Q: The target is an EexN family lipoprotein from Enterobacterales.

Target sequence: MKKSIYLISAVVLAISITACKEQKSEAWYKDHPTETYNTYSDCLKSGESSDNCEFSYRAAKMFARSDNPEISNKFTELFNKKDEIRKQLTN

Starting nanobody, numbered sequentially rather than by an antibody scheme: EVQLVESGGGLVQAGGSLGLSCSASGLTFSSNIMGWYRQAPGKQREFVARITNNGKTNYADTVKGRFTISRDNAKNTVYLQMNSLKPEDTAVYYCSSITEALIVYWGQGTLVTVSS

This is the structural model for those sequences.
Amino acid sequence: MKKSIYLISAVVLAISITACKEQKSEAWYKDHPTETYNTYSDCLKSGESSDNCEFSYRAAKMFARSDNPEISNKFTELFNKKDEIRKQLTN
Amino acid sequence: EVQLVESGGGLVQAGGSLGLSCSASGLTFSSNIMGWYRQAPGKQREFVARITNNGKTNYADTVKGRFTISRDNAKNTVYLQMNSLKPEDTAVYYCSSITEALIVYWGQGTLVTVSS
């Protein structure tokens, strides 16, 4: 009887773990400009409504205002692409 | 948390009319592109109508002249007025919202059945 209870509990835990998709916080994205760029660029292609897309978008806005022109220019170019796509949807 | 909730679906006879509404929360409604899509059993989801944040509308050819999309930014609500309904309009109707970030949110849908 005790072995059967432990086996059921272990199976439930294993099932719970296998369904998870990796999630990053907004604070994490604000420390990782390369992953922010890659994640939000992929989100632009898909239109995906996920926390990673929301958080990478918010972090990308911060990077577009960065004092480092290598970072700010890259993210400004990304937002120019986003604005072009939206313009096509509104015409 | 973003939520889109459709309402107004039901059973209607061919030639009849039905009004759908979609209430939005958790987003900046007035800056978003709002839309309606539909999915008949065994078919892919198809575009029905879209209204931009500036009020410009677009329609699928199959619904032009019969369906009207509108929005009320004060109520965070988008509407679809469906007139001259046909049996082929039978579907689950989904509300969509496209943010300035181009993130797309979907409602759970409302069933419209048009009997002949």

A: All structures and outcomes here are computed rather than measured, with each effect resting on how a structure prediction model rates the interface.

Q: The first design is Thr99→Arg in the binder's CDR3, where the threonine's backbone hydrogen-bonds to target Arg86. What happens?

A: Predicted binding is reduced, so the starting design remains the current lead. The model gives no reliable pose, though a long, positive side chain may be unwelcome near the target's own arginine.

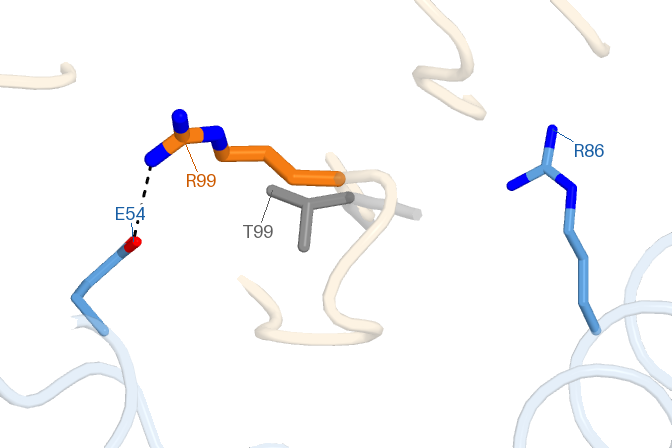
Thr99→Arg is shown near target Glu54 and Arg86, with the old side chain gray, the new one orange and target residues blue. Here and below, any dashes link polar atoms that lie close in one sampled model; the text goes by what most predictions agree on, which may be fewer bonds.

Q: What about Ile103→Val with Tyr105→Ser? In CDR3, Ile103 rests against target Ser49, Cys53 and Glu54, while Tyr105 touches Ser49 and hydrogen-bonds to Glu54.

A: This design is far less likely to bind, by the model, and its placement is uncertain. Both side chains shrink, probably leaving this patch poorly covered, but their effects cannot be separated.

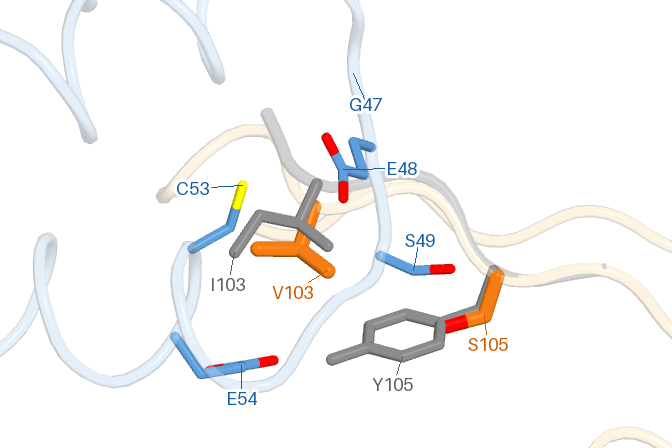
Ile103→Val and Tyr105→Ser are overlaid on the earlier pose, near target Ser49, Cys53 and Glu54.

Q: Binder Glu100 in CDR3 makes a backbone hydrogen bond to target Lys82. How does Glu100→Leu fare?

A: It reduces predicted binding, and no dependable pose emerges. Leucine could make the same backbone bond, so the cost may come from removing a negative charge near target Lys82 and Arg86.

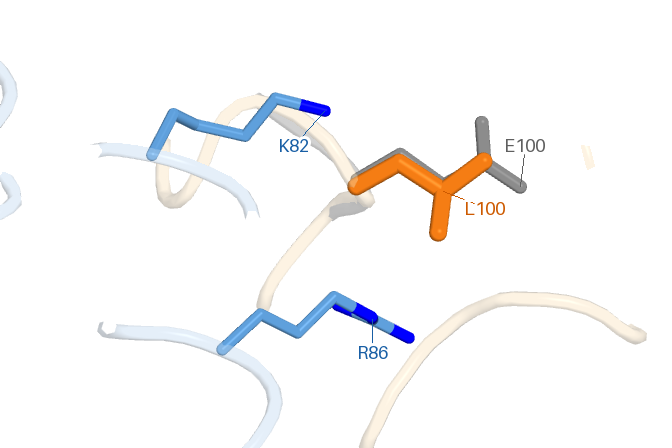
Glu100→Leu is shown with target Lys82 and Arg86.

Q: And Tyr105→Val alone, replacing the binder tyrosine that meets target Ser49 and Glu54?

A: Predicted binding is greatly reduced. The new contacts are uncertain, but valine has neither the ring nor the hydroxyl, and probably cannot both cover Ser49 and reach Glu54.

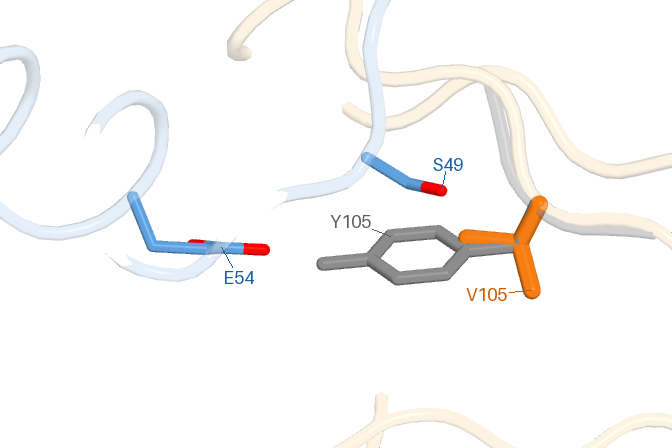
Tyr105→Val is overlaid on the earlier pose beside target Ser49 and Glu54.

Q: Suppose CDR3 takes Ala101→Ser and Ile103→Phe. Ala101 lies against target Tyr57 and hydrogen-bonds through its backbone to Tyr40, while Ile103 covers target Ser49, Cys53 and Glu54.

A: By the model, the pair is much less likely to bind, with no trustworthy pose. Serine may be too polar beside the target's aromatic ring, or phenylalanine too bulky for the isoleucine's space.

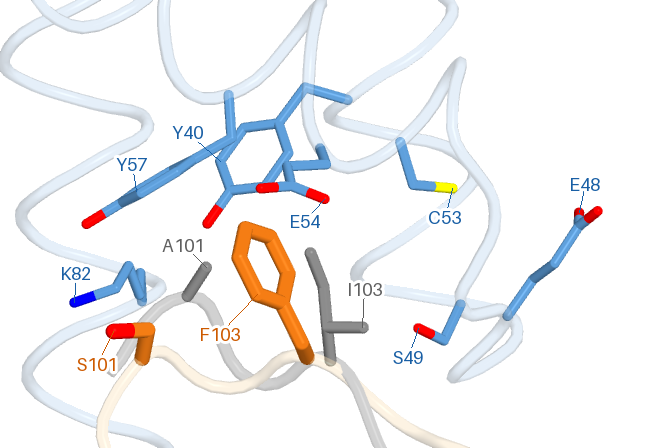
Ala101→Ser and Ile103→Phe appear with target Tyr40, Ser49, Cys53, Glu54 and Tyr57.

Q: What does Tyr105→Arg do, given that the binder's tyrosine touches target Ser49 and bonds to the acidic Glu54?

A: It sharply reduces predicted binding, and the model cannot place the binder reliably. Arginine could in principle pair with glutamate, but that seems no replacement for tyrosine's flat ring and precisely held hydroxyl.

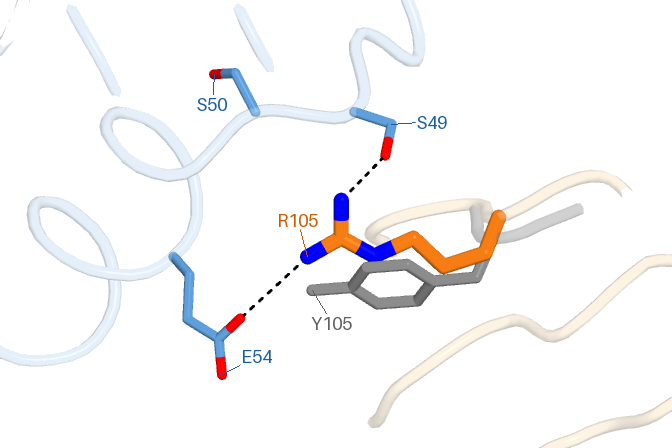
Tyr105→Arg is shown with target Ser49, Ser50 and Glu54.

Q: In the binder's CDR2, Lys56 only grazes target Thr90 and Asn91. What comes of Lys56→Val?

A: The design is far less likely to bind, by the model. No clear pose results, and the lysine's faint contacts do not explain so large a loss.

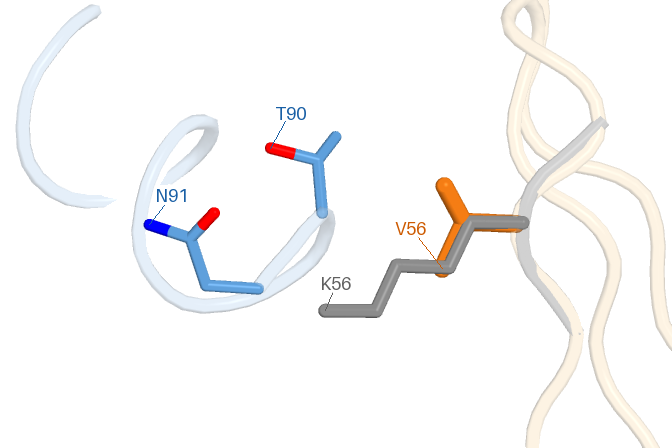
Lys56→Val is overlaid on the earlier pose near target Thr90 and Asn91.

Q: Leu102 in CDR3 nestles among target Leu44, Lys82, Ile85 and Arg86. How about Leu102→Asn?

A: Predicted binding is heavily reduced, leaving the pose in doubt. Target Leu44 and Ile85, with the carbon stems of Lys82 and Arg86, offer a greasy surface that probably suits a polar amide poorly.

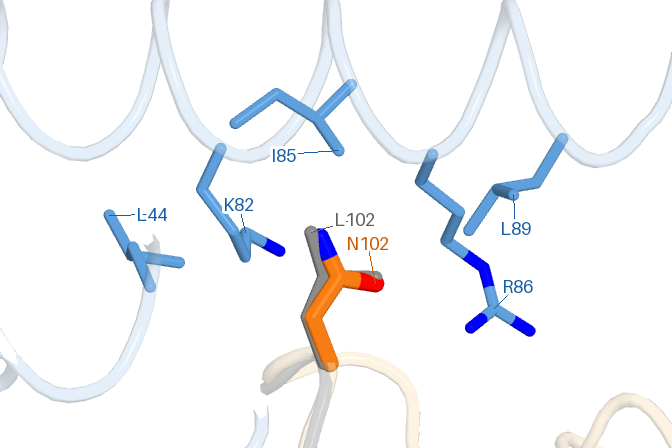
Leu102→Asn is overlaid on the earlier pose among target Leu44, Lys82, Ile85, Arg86 and Leu89.

Q: What if the binder combines Lys56→Asn and Ile103→Trp? The lysine brushes target Thr90 and Asn91, and the isoleucine sits on Ser49, Cys53 and Glu54.

A: The model finds this much less likely to bind and offers no firm pose. Tryptophan may overfill the site, but replacing Lys56 can be costly by itself, so either substitution could be responsible.

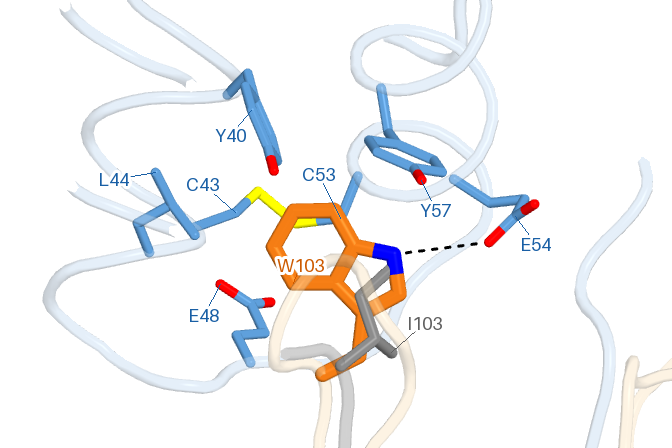
Ile103→Trp is shown with target residues including Tyr40, Cys43, Cys53, Glu54 and Tyr57.

Q: And Glu100→Tyr, at the binder position whose backbone bonds to target Lys82?

A: Predicted binding is reduced, and the starting design is still the current lead. The contacts are unresolved, but tyrosine and leucine both remove the charge, suggesting that an acid suits this basic stretch of the target.

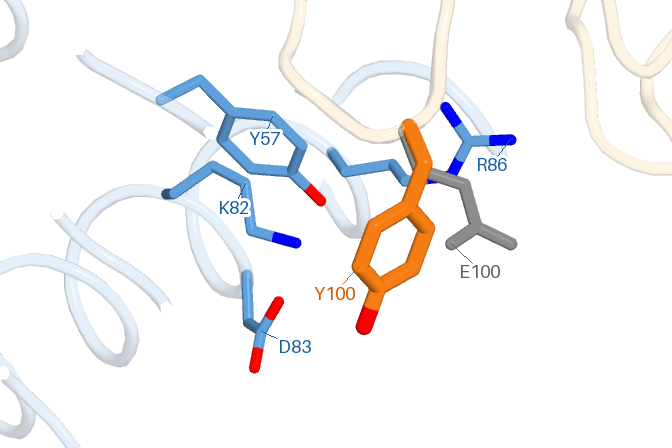
Glu100→Tyr is overlaid on the earlier pose with target Tyr57, Lys82, Asp83 and Arg86.

Q: How does Arg50→Val with Leu102→Met do? Arg50 in CDR2 just reaches target Leu89, while Leu102 lies against target Leu44, Lys82, Ile85 and Arg86.

A: Predicted binding is improved, and this becomes the current lead, carrying both substitutions forward. Val50 has no consistent target contact. Met102 keeps target Leu44, Lys82 and Arg86 and trades Ile85 for Leu89. Flexible methionine may fit this surface better, or losing arginine may help near a basic helix; neither can be credited alone.

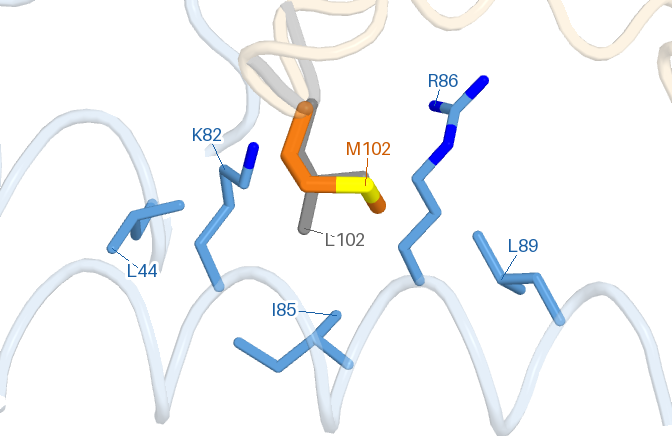
Leu102→Met is shown among target Leu44, Lys82, Ile85, Arg86 and Leu89.

Q: What about Ser31→Thr in CDR1 with Asn53→Phe in CDR2? The serine's backbone hydrogen-bonds to target Arg86, which the asparagine only skims.

A: Against the current lead, predicted binding is greatly reduced. Thr31 keeps the backbone bond, and Phe53 lies against target Arg86 and Thr90. These contacts do not account for the loss, and show that extra contact need not help.

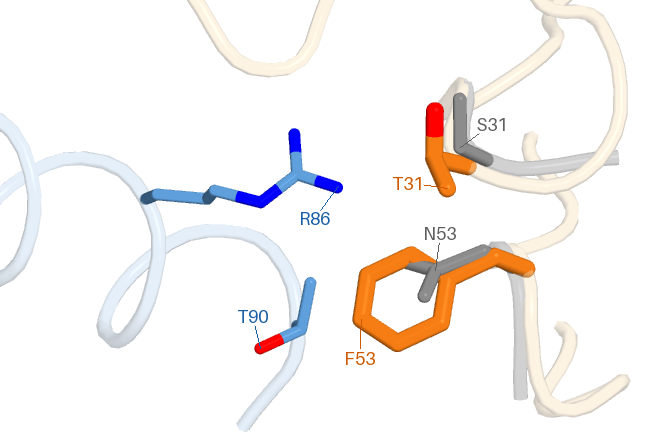
Ser31→Thr and Asn53→Phe appear with target Arg86 and Thr90.

Q: Consider Asn32→Gln with Ile98→Leu. Asn32 in CDR1 has a faint contact with target Arg86, and Ile98 in CDR3 leans on target Leu89.

A: That design is far less likely to bind, by the model, and has no settled pose. Both substitutions preserve chemical character, so length or branching may matter at one or both positions.

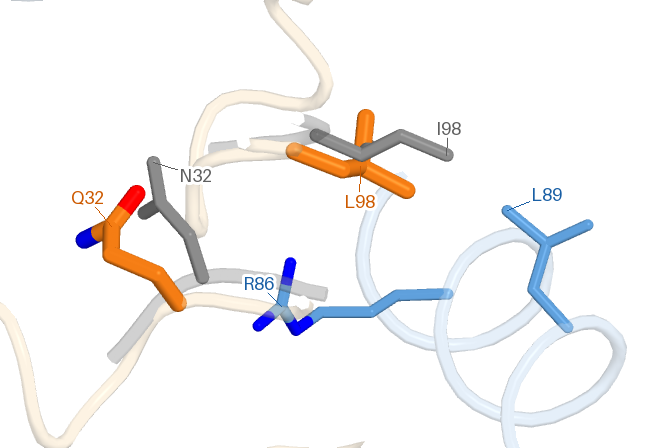
Asn32→Gln and Ile98→Leu are shown with target Arg86 and Leu89.

Q: What follows from Thr99→Tyr, where the binder's backbone bonds to target Arg86?

A: Predicted binding is strongly reduced, with no reliable contacts to inspect. Since uncharged tyrosine loses ground as well as arginine, bulk is a likelier shared cause than charge.

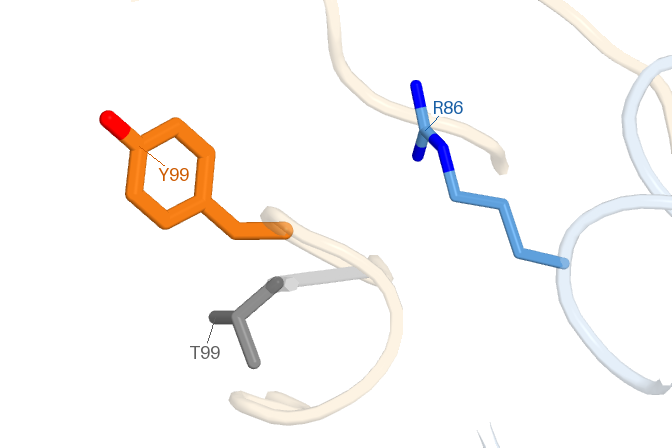
Thr99→Tyr is shown beside target Arg86.

Q: Thr52 in CDR2 rests on target Thr90. How does Thr52→Asp turn out?

A: It is more likely to bind, by the model, and becomes the current lead. Asp52 still touches Thr90 and now hydrogen-bonds to it. Elsewhere, binder Lys56 settles against Thr90, binder Asn58 bonds to the backbone of target Leu89, and the backbone of binder Ile98 bonds to target Arg86. The carboxylate, a good hydrogen-bond acceptor, may help seat CDR2 at the end of this helix.

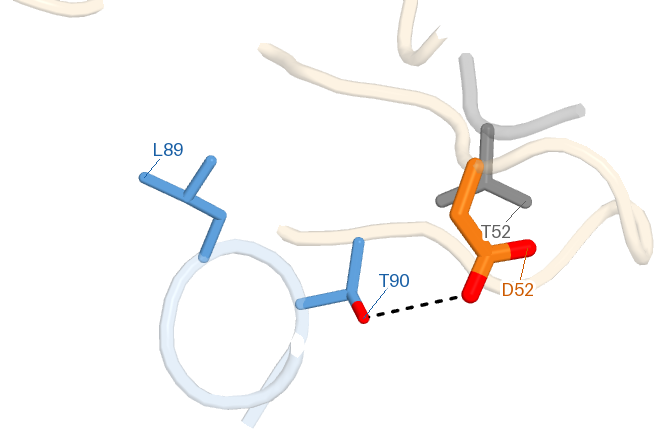
Thr52→Asp is shown with target Leu89 and Thr90.

Q: Binder Val50 now lightly brushes target Leu89 and Thr90. What does Val50→Ile do?

A: Predicted binding is essentially unchanged, so the current lead keeps valine. Ile50 presses against Leu89, but binder Asn58 loses its bond to that residue's backbone, and the two effects may cancel.

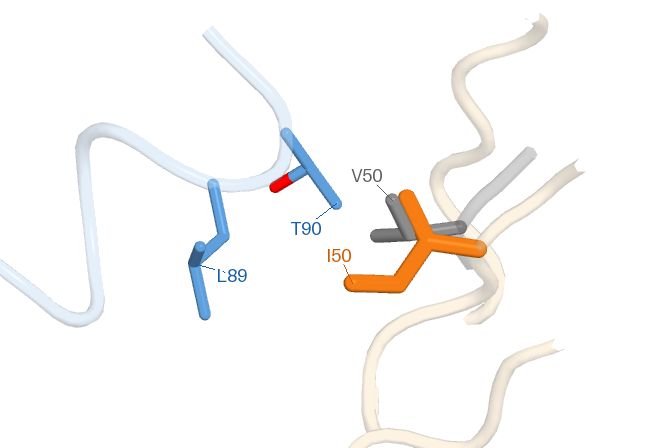
Val50→Ile appears beside target Leu89 and Thr90.

Q: Val104 in CDR3 lies on target Gly47, and their backbones share a hydrogen bond. What about Val104→His?

A: Predicted binding is greatly improved, making this the current lead. His104 keeps both Gly47 contacts and adds backbone hydrogen bonding with target Ser49. Binder Ile33 gains contact with target Thr90, and binder Phe47 and Val50 with target Leu89. Meanwhile, binder Ser31 loses its bond to Arg86, and Asp52 loses both contacts with Thr90. Histidine's new bonding runs through its backbone, so it may help by shifting how the loop, and with it the whole binder, sits.

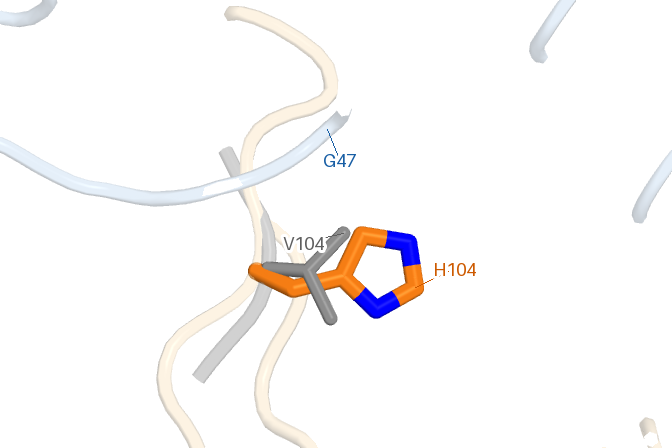
Val104→His is shown with target Gly47.

Q: Binder Met102 now sits against target Lys82, Ile85 and Arg86. How does Met102→Pro fare?

A: The model rates it much less likely to bind and yields no convincing pose. Proline probably lacks the reach to cover this nonpolar patch, and its ring may distort CDR3.

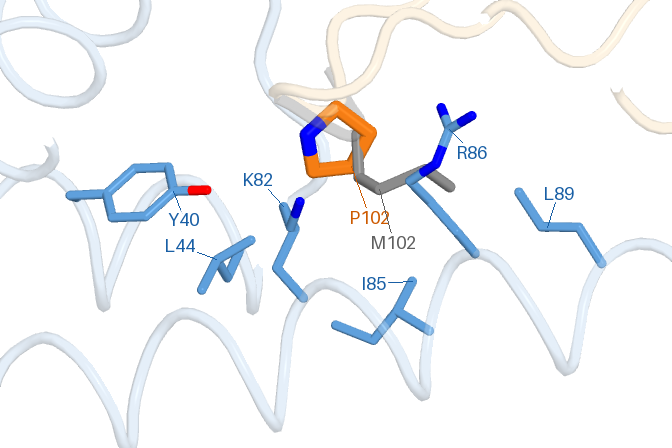
Met102→Pro is shown among target Tyr40, Leu44, Lys82, Ile85, Arg86 and Leu89.

Q: Which design is best overall?

A: The current lead, carrying Arg50→Val, Thr52→Asp, Leu102→Met and Val104→His. By the model, it is far more likely to bind than the starting nanobody, and its interface is confidently predicted.

Final sequence: EVQLVESGGGLVQAGGSLGLSCSASGLTFSSNIMGWYRQAPGKQREFVAVIDNNGKTNYADTVKGRFTISRDNAKNTVYLQMNSLKPEDTAVYYCSSITEAMIHYWGQGTLVTVSS

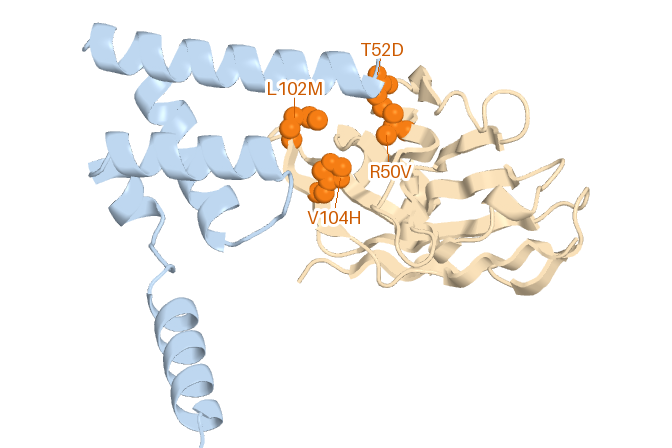
The whole final complex is shown with the target pale blue, the binder pale orange and side chains that differ from the start as orange spheres.

Q: What does this target want from a binder?

A: The predictions favor an interface carried mainly by binder positions 100 to 105 in CDR3. They prefer an acid at 100 near target Lys82, and a flexible nonpolar side chain such as methionine at 102, against target Lys82, Ile85 and Arg86. Histidine is favored at 104, where the backbone pairs with target Gly47 and Ser49, and tyrosine at 105, reaching target Glu54. Small Ala101 against target Tyr40 and Tyr57, and medium-sized Ile103 over target Ser49, Cys53 and Glu54, look worth keeping, though neither is changed in isolation.

A second patch holds target Arg86 and Leu89 through Asn91, using nonpolar packing from binder Ile33, Phe47 and Val50 and hydrogen bonds from Asn53 and Asn58. Valine and isoleucine serve about equally at 50, and aspartate is favored at 52, although its direct contacts do not persist. Beyond CDR3, framework Trp106 adds a hydrogen bond to target Glu48.

On the binder, the predictions argue against bulky residues at 99, losing the charge at 100, asparagine or proline at 102, and replacing Tyr105. They also favor keeping Lys56, whose slight initial contact understates its apparent importance.